# Fitting a minibinder to bacterial ferrochelatase

How does a small helical protein hold a surface that mixes greasy side chains, charged ones and a glycine-rich loop offering little but backbone? That is the problem posed by this site on bacterial ferrochelatase, the enzyme that inserts iron into a porphyrin. Nothing here is measured: every structure and every effect is a prediction.

Our target: MPETIGVILLAFGGADSPEAVEPFMTNLMGGRRPPPELTAKIKARYDLIGGKSPLPEITRRQAAALEYLLNEKHAVARFRVVVGMRYWSPFIAEAVGVLAQAEIKKVVAISLAPFYSRVSTGAYEEEVRRVLAGAGYGMDVVFAGGWYDQPGFINAVADRVSAALEQFPEERRQSVQVIFSAHSLPVNHIEAGDPYVEQFKATSAGVAGQLWLADWHMAYQSKGGGQGEWLGPPVEEVMDELAAAGHKEVLVVPTGFVSDHIETLYDIDIAQKRHAEVRGLVFHRSEAPNVSPIFIEALAAVVLGSLKQ

Our 63-residue starting binder: MDLREQFKDFEDDDPEFREYFRDFLEENEDVLDGDDDDEDEKIEVDSLKDNYLFLFSIYLDDR

Predicted complex (target, then binder):
């Protein structure tokens, strides 16, 4: 029996039932319960997308598919793939604990955020390190390098874009304005060195080049509030400019999101869609990679590449 | 810009939260006053800040 290698897929988390919303928000707020009025507004938003985030289920399916593929097609070793969430079940501490109880010594940790930010990948990796230091587990954890430019990931996104372009009449497809989107962040994170924007550019350009897109744009969504400057332009502003220039069709590509969650199902499918349609735009969005076999193969390549180090 | 300054817009835009928000900031003083250049502490502060700004922006946006 070959040695078993662990893999942890790292993600943000999500409320996977209506009853989970307040506890999830409490975790986001550092253990402080949210005001009831805030909770009510967030629950109302979740109700519009079916009452829950699908992210915990999708990541579970990503882990299962990846484990199957690694054990059937890439038999370098035996693999056990688990999910570790920063803010919801299964928590990163629980994921590490499962691997430790199985006496697994070598682990590859992969952030499911394709572009590095301190508040996503950085936060997930910090939590892994904290858990290991606190528990004294004898694990050798390798954090996978950036995979924003991994050819299989580029192919997975391009495949989703191609399928979405088929939703437009064939004679209009070359006129469709493709908008790659990613989560907005405070500009000062980029100024402090986070490579997020450069990585988002590299992925977007790779997909656009593979598909020979004549017109494509980068935009940001889901920004927070407050006094600080956030990455822009927002998707809505890009759509306004395109409509004013006489364009008729837009396709939003959730490039920074590999799993559906509230920020695709609400922010894109409800808010951006309504914004576009009020301005006379034909609006579609590509699917997130989710459990695409192409994407699972890309993750497997990242795992195997990290092990050659 | 510290966390208190970044939340000022919420106080100005929603005066009903003013006292709650003040109490909230005071109760999170340890995180707000982290004065080490510890990278892990910076990540924790930035993460907490982003989560607060996101959640409260949703509240204000939906008013």
């Amino acid at each position: 029996m070959p040695e078993t290698i662990g893999v942890i897929l790292l993600a943000f988390g999500g409320a996977d039932s209506p009853e989970a919303v307040e506890p999830f928000m409490t975790n986001l707020m550092g253990g402080r319960r949210p005001p009831p009025e805030l909770t009510a507004k967030i629950k109302a938003r979740y109700d519009l997308i079916g009452g829950k985030s699908p992210l915990p289920e999708i990541t579970r399916r990503q882990a299962a598919a990846l484990e199957y593929l690694l054990n059937e097609k890439h038999a370098v070793a035996r693999f056990r793939v688990v999910v570790g969430m920063r803010y919801w079940s299964p928590f990163i501490a629980e994921a590490v604990g499962v691997l430790a109880q199985a006496e697994i010594k070598k682990v590859v940790a992969i952030s499911l955020a394709p572009f590095y930010s301190r508040v996503s990948t950085g936060a997930y990796e910090e939590e892994v390190r904290r858990v290991l230091a606190g528990a004294g587990y004898g694990m050798d954890v390798v954090f996978a390098g950036g995979w924003y430019d991994q050819p299989g990931f580029i192919n997975a996104v391009a495949d989703r874009v191609s399928a979405a372009l088929e939703q437009f009449p064939e004679e209009r497809r070359q006129s469709v304005q493709v908008i790659f989107s990613a989560h907005s962040l405070p500009v000062n994170h980029i100024e402090a060195g986070d490579p997020y924007v450069e990585q988002f550019k590299a992925t977007s350009a790779g997909v656009a080049g593979q598909l020979w897109l004549a017109d494509w744009h980068m935009a940001y969504q889901s920004k927070g509030g407050g006094q600080g400057e956030w990455l822009g332009p927002p998707v809505e502003e890009v759509m306004d400019e395109l409509a004013a220039a006489g364009h008729k069709e837009v396709l939003v590509v959730p490039t920074g999101f590999v799993s559906d969650h509230i920020e695709t199902l609400y922010d894109i499918d409800i808010a951006q869609k309504r914004h576009a349609e009020v301005r006379g735009l034909v609006f579609h969005r590509s699917e997130a990679p989710n459990v695409s076999p192409i994407f699972i193969e890309a993750l497997a390549a990242v795992v195997l590449g990290s092990l050659k180090q | 810009m510290d966390l208190r300054e970044q939340f000022k817009d919420f106080e100005d835009d929603d005066p009903e939260f003013r006292e709650y928000f003040r109490d909230f900031l005071e109760e999170n003083e340890d995180v707000l006053d982290g004065d080490d250049d510890d990278e892990d502490e910076k990540i924790e502060v930035d993460s907490l800040k982003d989560n607060y700004l996101f959640l409260f922006s949703i509240y204000l946006d939906d008013r």

We compare each mutant with the baseline, the best design so far. Substitutions are always in the binder, and the residues they touch belong to the target.

## 1. Mutant E44R

We begin in the binder's third helix, where Glu44 has no steady contact with the target.

The predicted effect is positive, and E44R enters the baseline. Arg44 only grazes Arg86 and Glu126, while elsewhere the binder's Glu39 gains a salt bridge to Arg118. Trading a negative charge for a positive one near Glu126 may help, though such light contact leaves that uncertain.

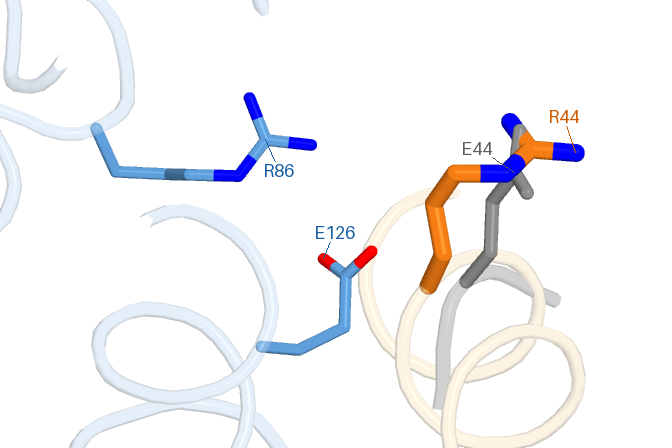
E44R beside Arg86 and Glu126, with the old side chain gray, the new one orange and target residues blue. Here and below, any dashes link polar atoms that lie close in one sampled model; the text goes by what most predictions agree on, which may be fewer bonds.

## 2. Mutant D9Y, D40E, L60M, D61G

Asp9, in the first helix, hydrogen-bonds to Gln227. In the third, Asp40 pairs with Arg129, Leu60 brushes Lys41 and Asp61 pairs with Arg45.

This mutant scores far below the baseline and has no reliable placement on the target. Glycine gives up a salt bridge and tends to loosen helices, but any of the four substitutions could be responsible.

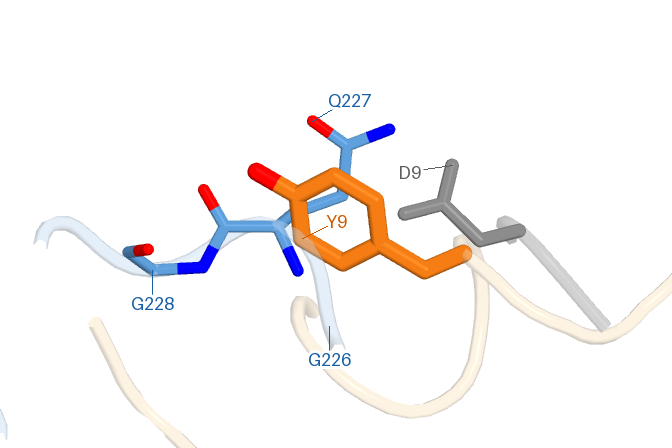
D9Y, overlaid on the earlier pose, near Gly226, Gln227 and Gly228.

## 3. Mutant D9S, Y52V, Y59R, D61Y

Asp9 and Asp61 change again, along with two third-helix tyrosines. Tyr52 packs against Met29 and hydrogen-bonds to its backbone; Tyr59 lies against Glu37 and Leu38.

The result is a far poorer predicted binder, with no trustworthy pose. Valine cannot reproduce a tyrosine's reach, and arginine would bring positive charge near Lys41, though neither is tested alone.

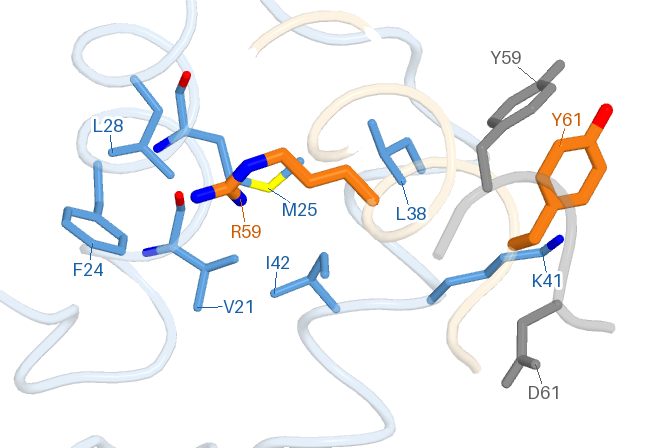
Y59R and D61Y, overlaid on the earlier pose, with target residues including Leu38, Lys41 and Ile42.

## 4. Mutant D9A, N51H, I58L, L60V

Alongside Asp9 and Leu60, two more third-helix residues change. Asn51 hydrogen-bonds to Tyr87 and the backbone of Leu28, and Ile58 rests on Leu38, Ile42 and Arg45.

The combination is computed to be strongly unfavorable, and its position is unresolved. Histidine may not match the hydrogen-bonding geometry of asparagine's compact amide, but we cannot separate the four effects.

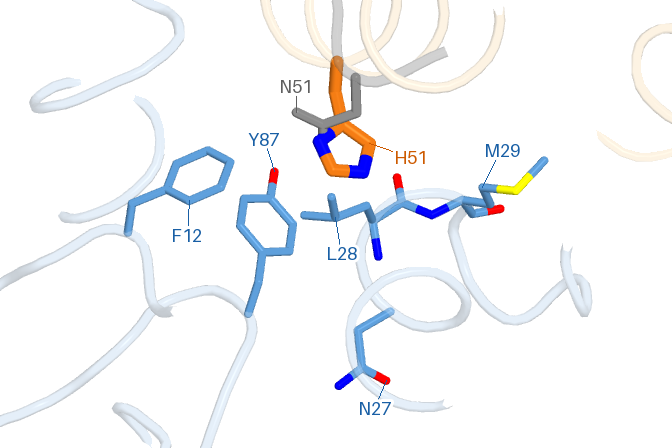
N51H, overlaid on the earlier pose, among target residues including Leu28, Met29 and Tyr87.

## 5. Mutant R63F

Arg63, the binder's last residue, only skims Lys41.

With phenylalanine here, the binder is predicted to bind much more weakly, and no dependable pose emerges. So slight an original contact does not explain so large a loss.

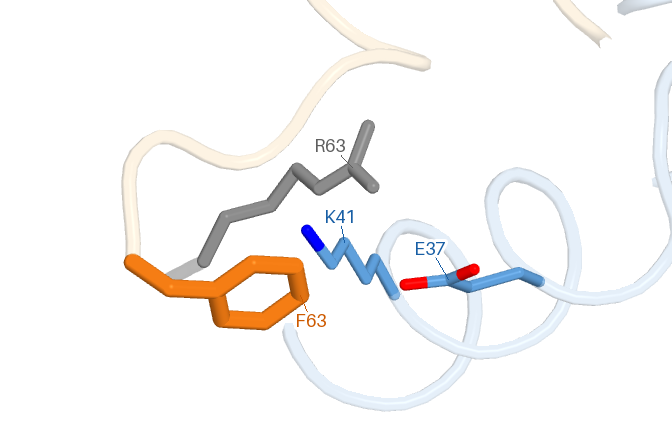
R63F, overlaid on the earlier pose, near Glu37 and Lys41.

## 6. Mutant D46Q

Asp46, in the third helix, forms a salt bridge with Arg118.

The mutant scores about level with the baseline, which we keep. Gln46 settles against His189, and the binder's Glu39 also loses its bridge to Arg118. These charge pairs appear dispensable, or are offset by the new contacts.

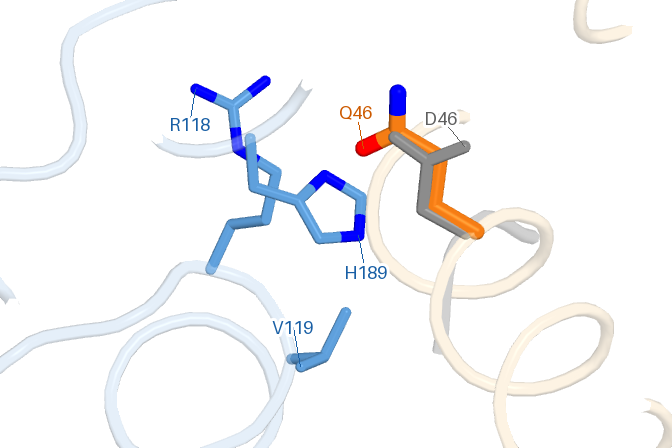
D46Q with Arg118, Val119 and His189.

## 7. Mutant E16D

In the second helix, Glu16 leans on Pro35.

The predicted effect is neutral, so the baseline stands. The shorter aspartate keeps the charge but has no steady partner, suggesting that this contact contributes little.

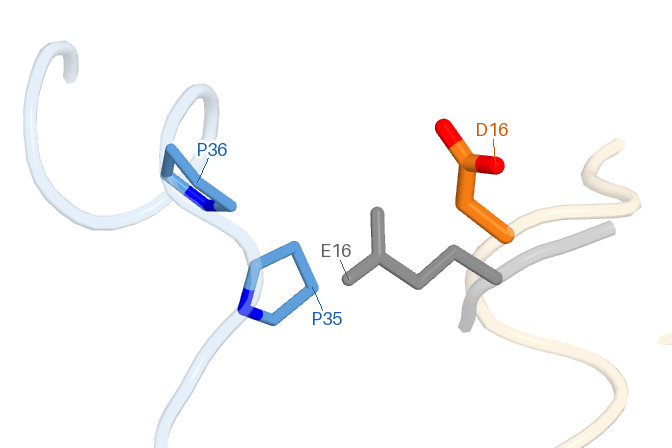
E16D beside Pro35 and Pro36.

## 8. Mutant S47I

Ser47, in the third helix, lightly touches Tyr87, Arg118, Val119 and Ala123.

Isoleucine scores far below serine, and the complex cannot be modelled with confidence. These surroundings are largely nonpolar, so shape may be the difficulty: isoleucine branches right beside the backbone, where room could be limited.

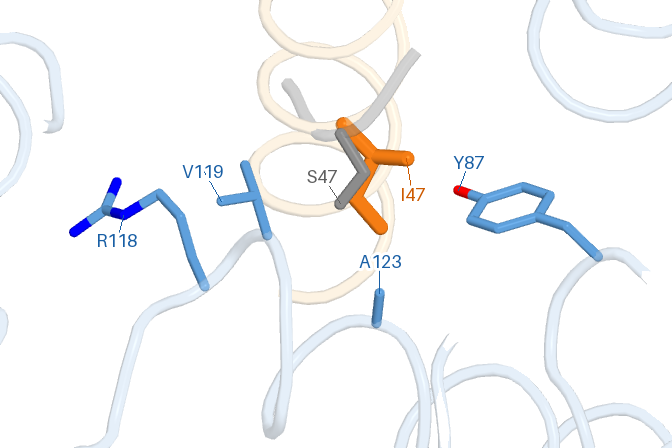
S47I with Tyr87, Arg118, Val119 and Ala123.

## 9. Mutant I43Y, L48M, L53I, R63Q

Along the third helix, Ile43 lies against Arg118, Gly122 and Ala123, and Leu48 against Gly30. Leu53 meets Trp230 and makes a backbone hydrogen bond with Gly225, while Arg63 grazes Lys41.

We get a much poorer predicted binder whose placement is uncertain. Tyrosine may be too large for the close approach to Gly122, although the other substitutions could matter as much.

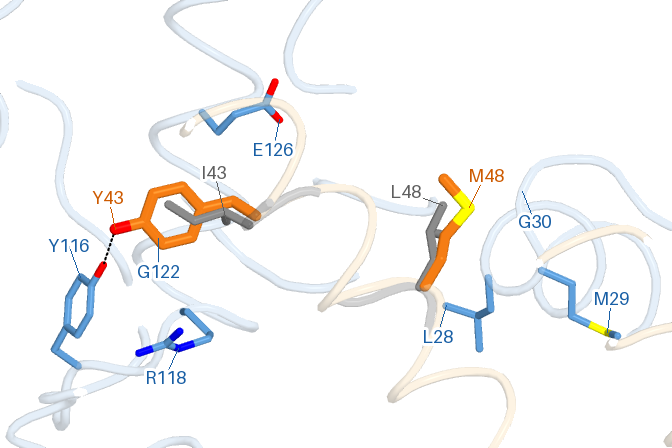
I43Y and L48M with target residues including Met29, Gly30, Arg118 and Gly122.

## 10. Mutant D40H, N51M, L55W, I58W

All four sit in the third helix. Asp40 pairs with Arg129, Asn51 bonds to Leu28 and Tyr87, Leu55 covers Leu28 and Met29, and Ile58 meets Leu38, Ile42 and Arg45.

The predicted effect is strongly negative, with no credible pose. Two tryptophans could overfill the nonpolar surface, and methionine cannot replace asparagine's hydrogen bonds; their shares are unknown.

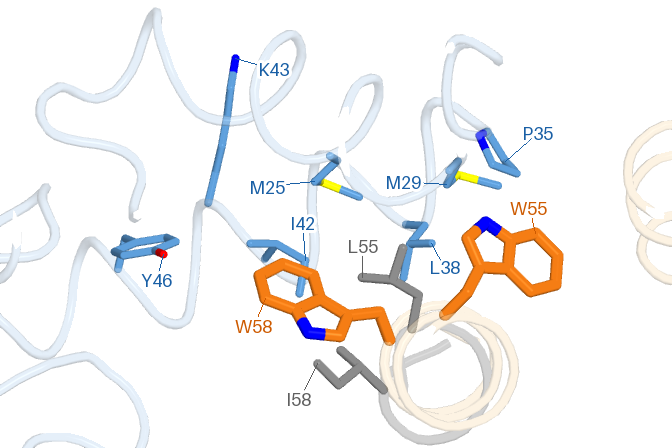
L55W and I58W, overlaid on the earlier pose, with target residues including Met29, Leu38 and Ile42.

## 11. Mutant E16F, E39A, N51A, L55E

Glu16 touches Pro35, and Glu39, in the third helix, pairs with Arg118. Asn51 and Leu55 both sit against Leu28.

This set is computed to be highly unfavorable, leaving the binding mode undefined. Plausibly, a charge against Leu28 and Met29 is costly, as is removing the amide at 51, but neither is isolated.

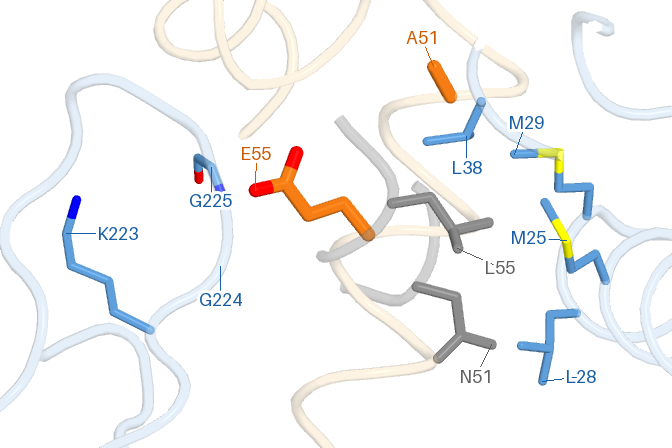
L55E and N51A with target residues including Met25, Leu28 and Met29.

## 12. Mutant Y20L, D40V, R44E, L48F

Tyr20, in the second helix, spreads across Met29, Arg32, Pro34 and Pro35. Asp40 pairs with Arg129, Leu48 touches Gly30, and Arg44, which grazes Arg86 and Glu126, reverts to glutamate.

The mutant falls far below the baseline in predicted binding, and its pose is unreliable. It undoes our earlier gain and removes both a broad ring and a salt bridge, so several causes are possible.

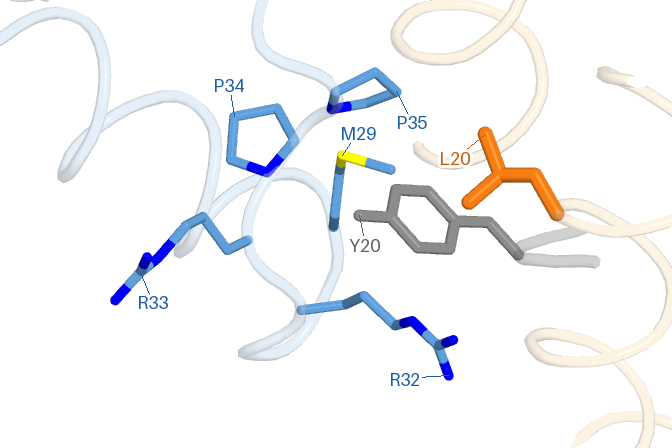
Y20L, overlaid on the earlier pose, with Met29 and Arg32 through Pro35.

## 13. Mutant Q6F, D9E, S47L, D50T

In the first helix, Gln6 has no steady partner and Asp9 hydrogen-bonds to Gln227. In the third, Ser47 brushes Tyr87, Arg118, Val119 and Ala123, and Asp50 rests on Val119.

This mutant is predicted to bind much more tightly, and all four substitutions join the baseline. Phe6 lies on Gly225 and Gly226, and Leu47 packs against Tyr87, Val119 and Ala123. Glu9 and Thr50 make only glancing contacts.

A flat ring suits exposed glycine backbone, and leucine, branching farther out than isoleucine, may fit where that isomer does not. Threonine also removes a charge beside Val119. These are inferences, and the credit belongs to the set.

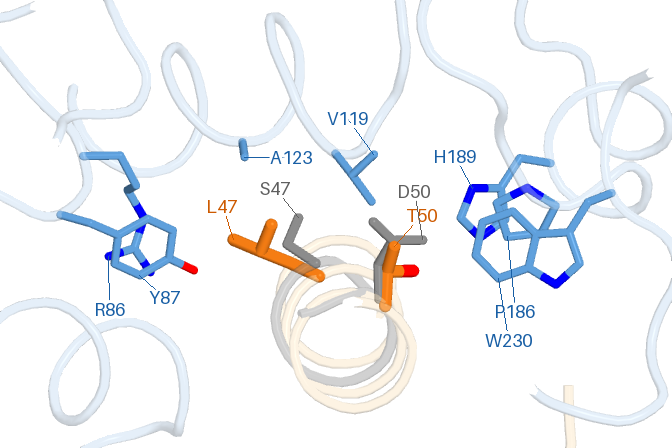
S47L and D50T with target residues including Tyr87, Val119, Ala123 and Pro186.

## 14. Mutant L3F

Leu3, in the first helix, makes no lasting contact with the target.

The substitution is computed to be strongly unfavorable. Phe3 finds no partner either, while the binder's Phe17 loses contact with Glu37 and its Asp62 loses a backbone hydrogen bond to Lys41. The effect may be indirect, perhaps through the binder's own packing.

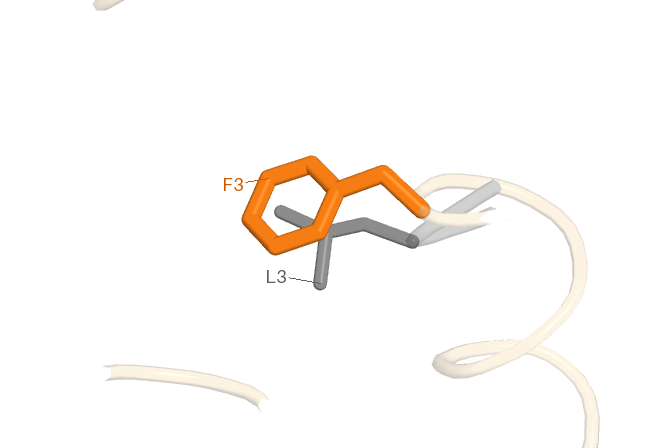
L3F, with no target residue close enough to be drawn.

## 15. Mutant F6Y, Y20H, R44Y, L53Y

Phe6 lies on Gly225 and Gly226, and Tyr20 spans Met29 and Arg32 through Pro35. In the current baseline, Arg44 forms a salt bridge with Glu126, while Leu53 meets Gly225 and Trp230.

The mutant scores plainly below the baseline. Tyr6 keeps the glycine contacts and Tyr53 adds some. His20 retains a hydrogen bond to the Arg33 backbone but loses packing on Arg33 and Pro34, and Tyr44 gives up the salt bridge. Those losses may outweigh the gains.

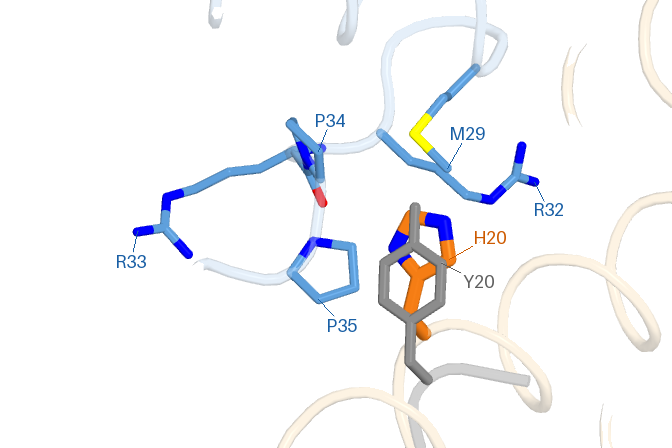
Y20H with Met29 and Arg32 through Pro35.

## What this target asks of a binder

Our best design is mutant 13, carrying Q6F, D9E, E44R, S47L and D50T. It scores far above the start and has a confidently predicted interface.

Its sequence: MDLREFFKEFEDDDPEFREYFRDFLEENEDVLDGDDDDEDEKIRVDLLKTNYLFLFSIYLDDR

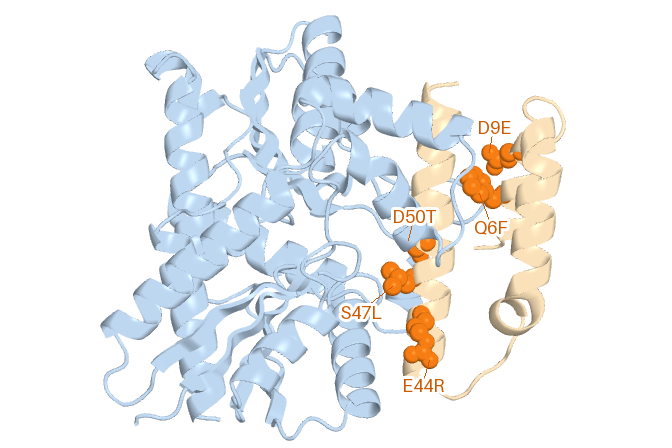
The final complex, with the target pale blue, the binder pale orange and side chains changed from the start as orange spheres.

The predictions favor a third helix that carries most of the interface on nonpolar side chains. Ile43 and Leu47 cover the patch around Ala123, Leu55 and Phe56 meet Met29, Ile58 meets Ile42, and Leu53 and Phe54 reach Trp230. Aromatic rings suit the flanks, with Phe6 on the glycine loop, Tyr20 along Arg32 to Pro35, and Tyr59 by Leu38.

Among polar residues, they favor arginine at 44 facing Glu126, and keeping Asn51 and Tyr52 for their hydrogen bonds and Asp40 opposite Arg129. Much of this rests on contacts and grouped substitutions. Positions 16 and 46 tolerate the modest changes tried.

The clearest things to avoid are isoleucine at 47 and phenylalanine at 3 or 63, each unfavorable on its own. More tentatively, the predictions argue against tryptophans at 55 and 58, a charge at 55, and smaller residues at 20.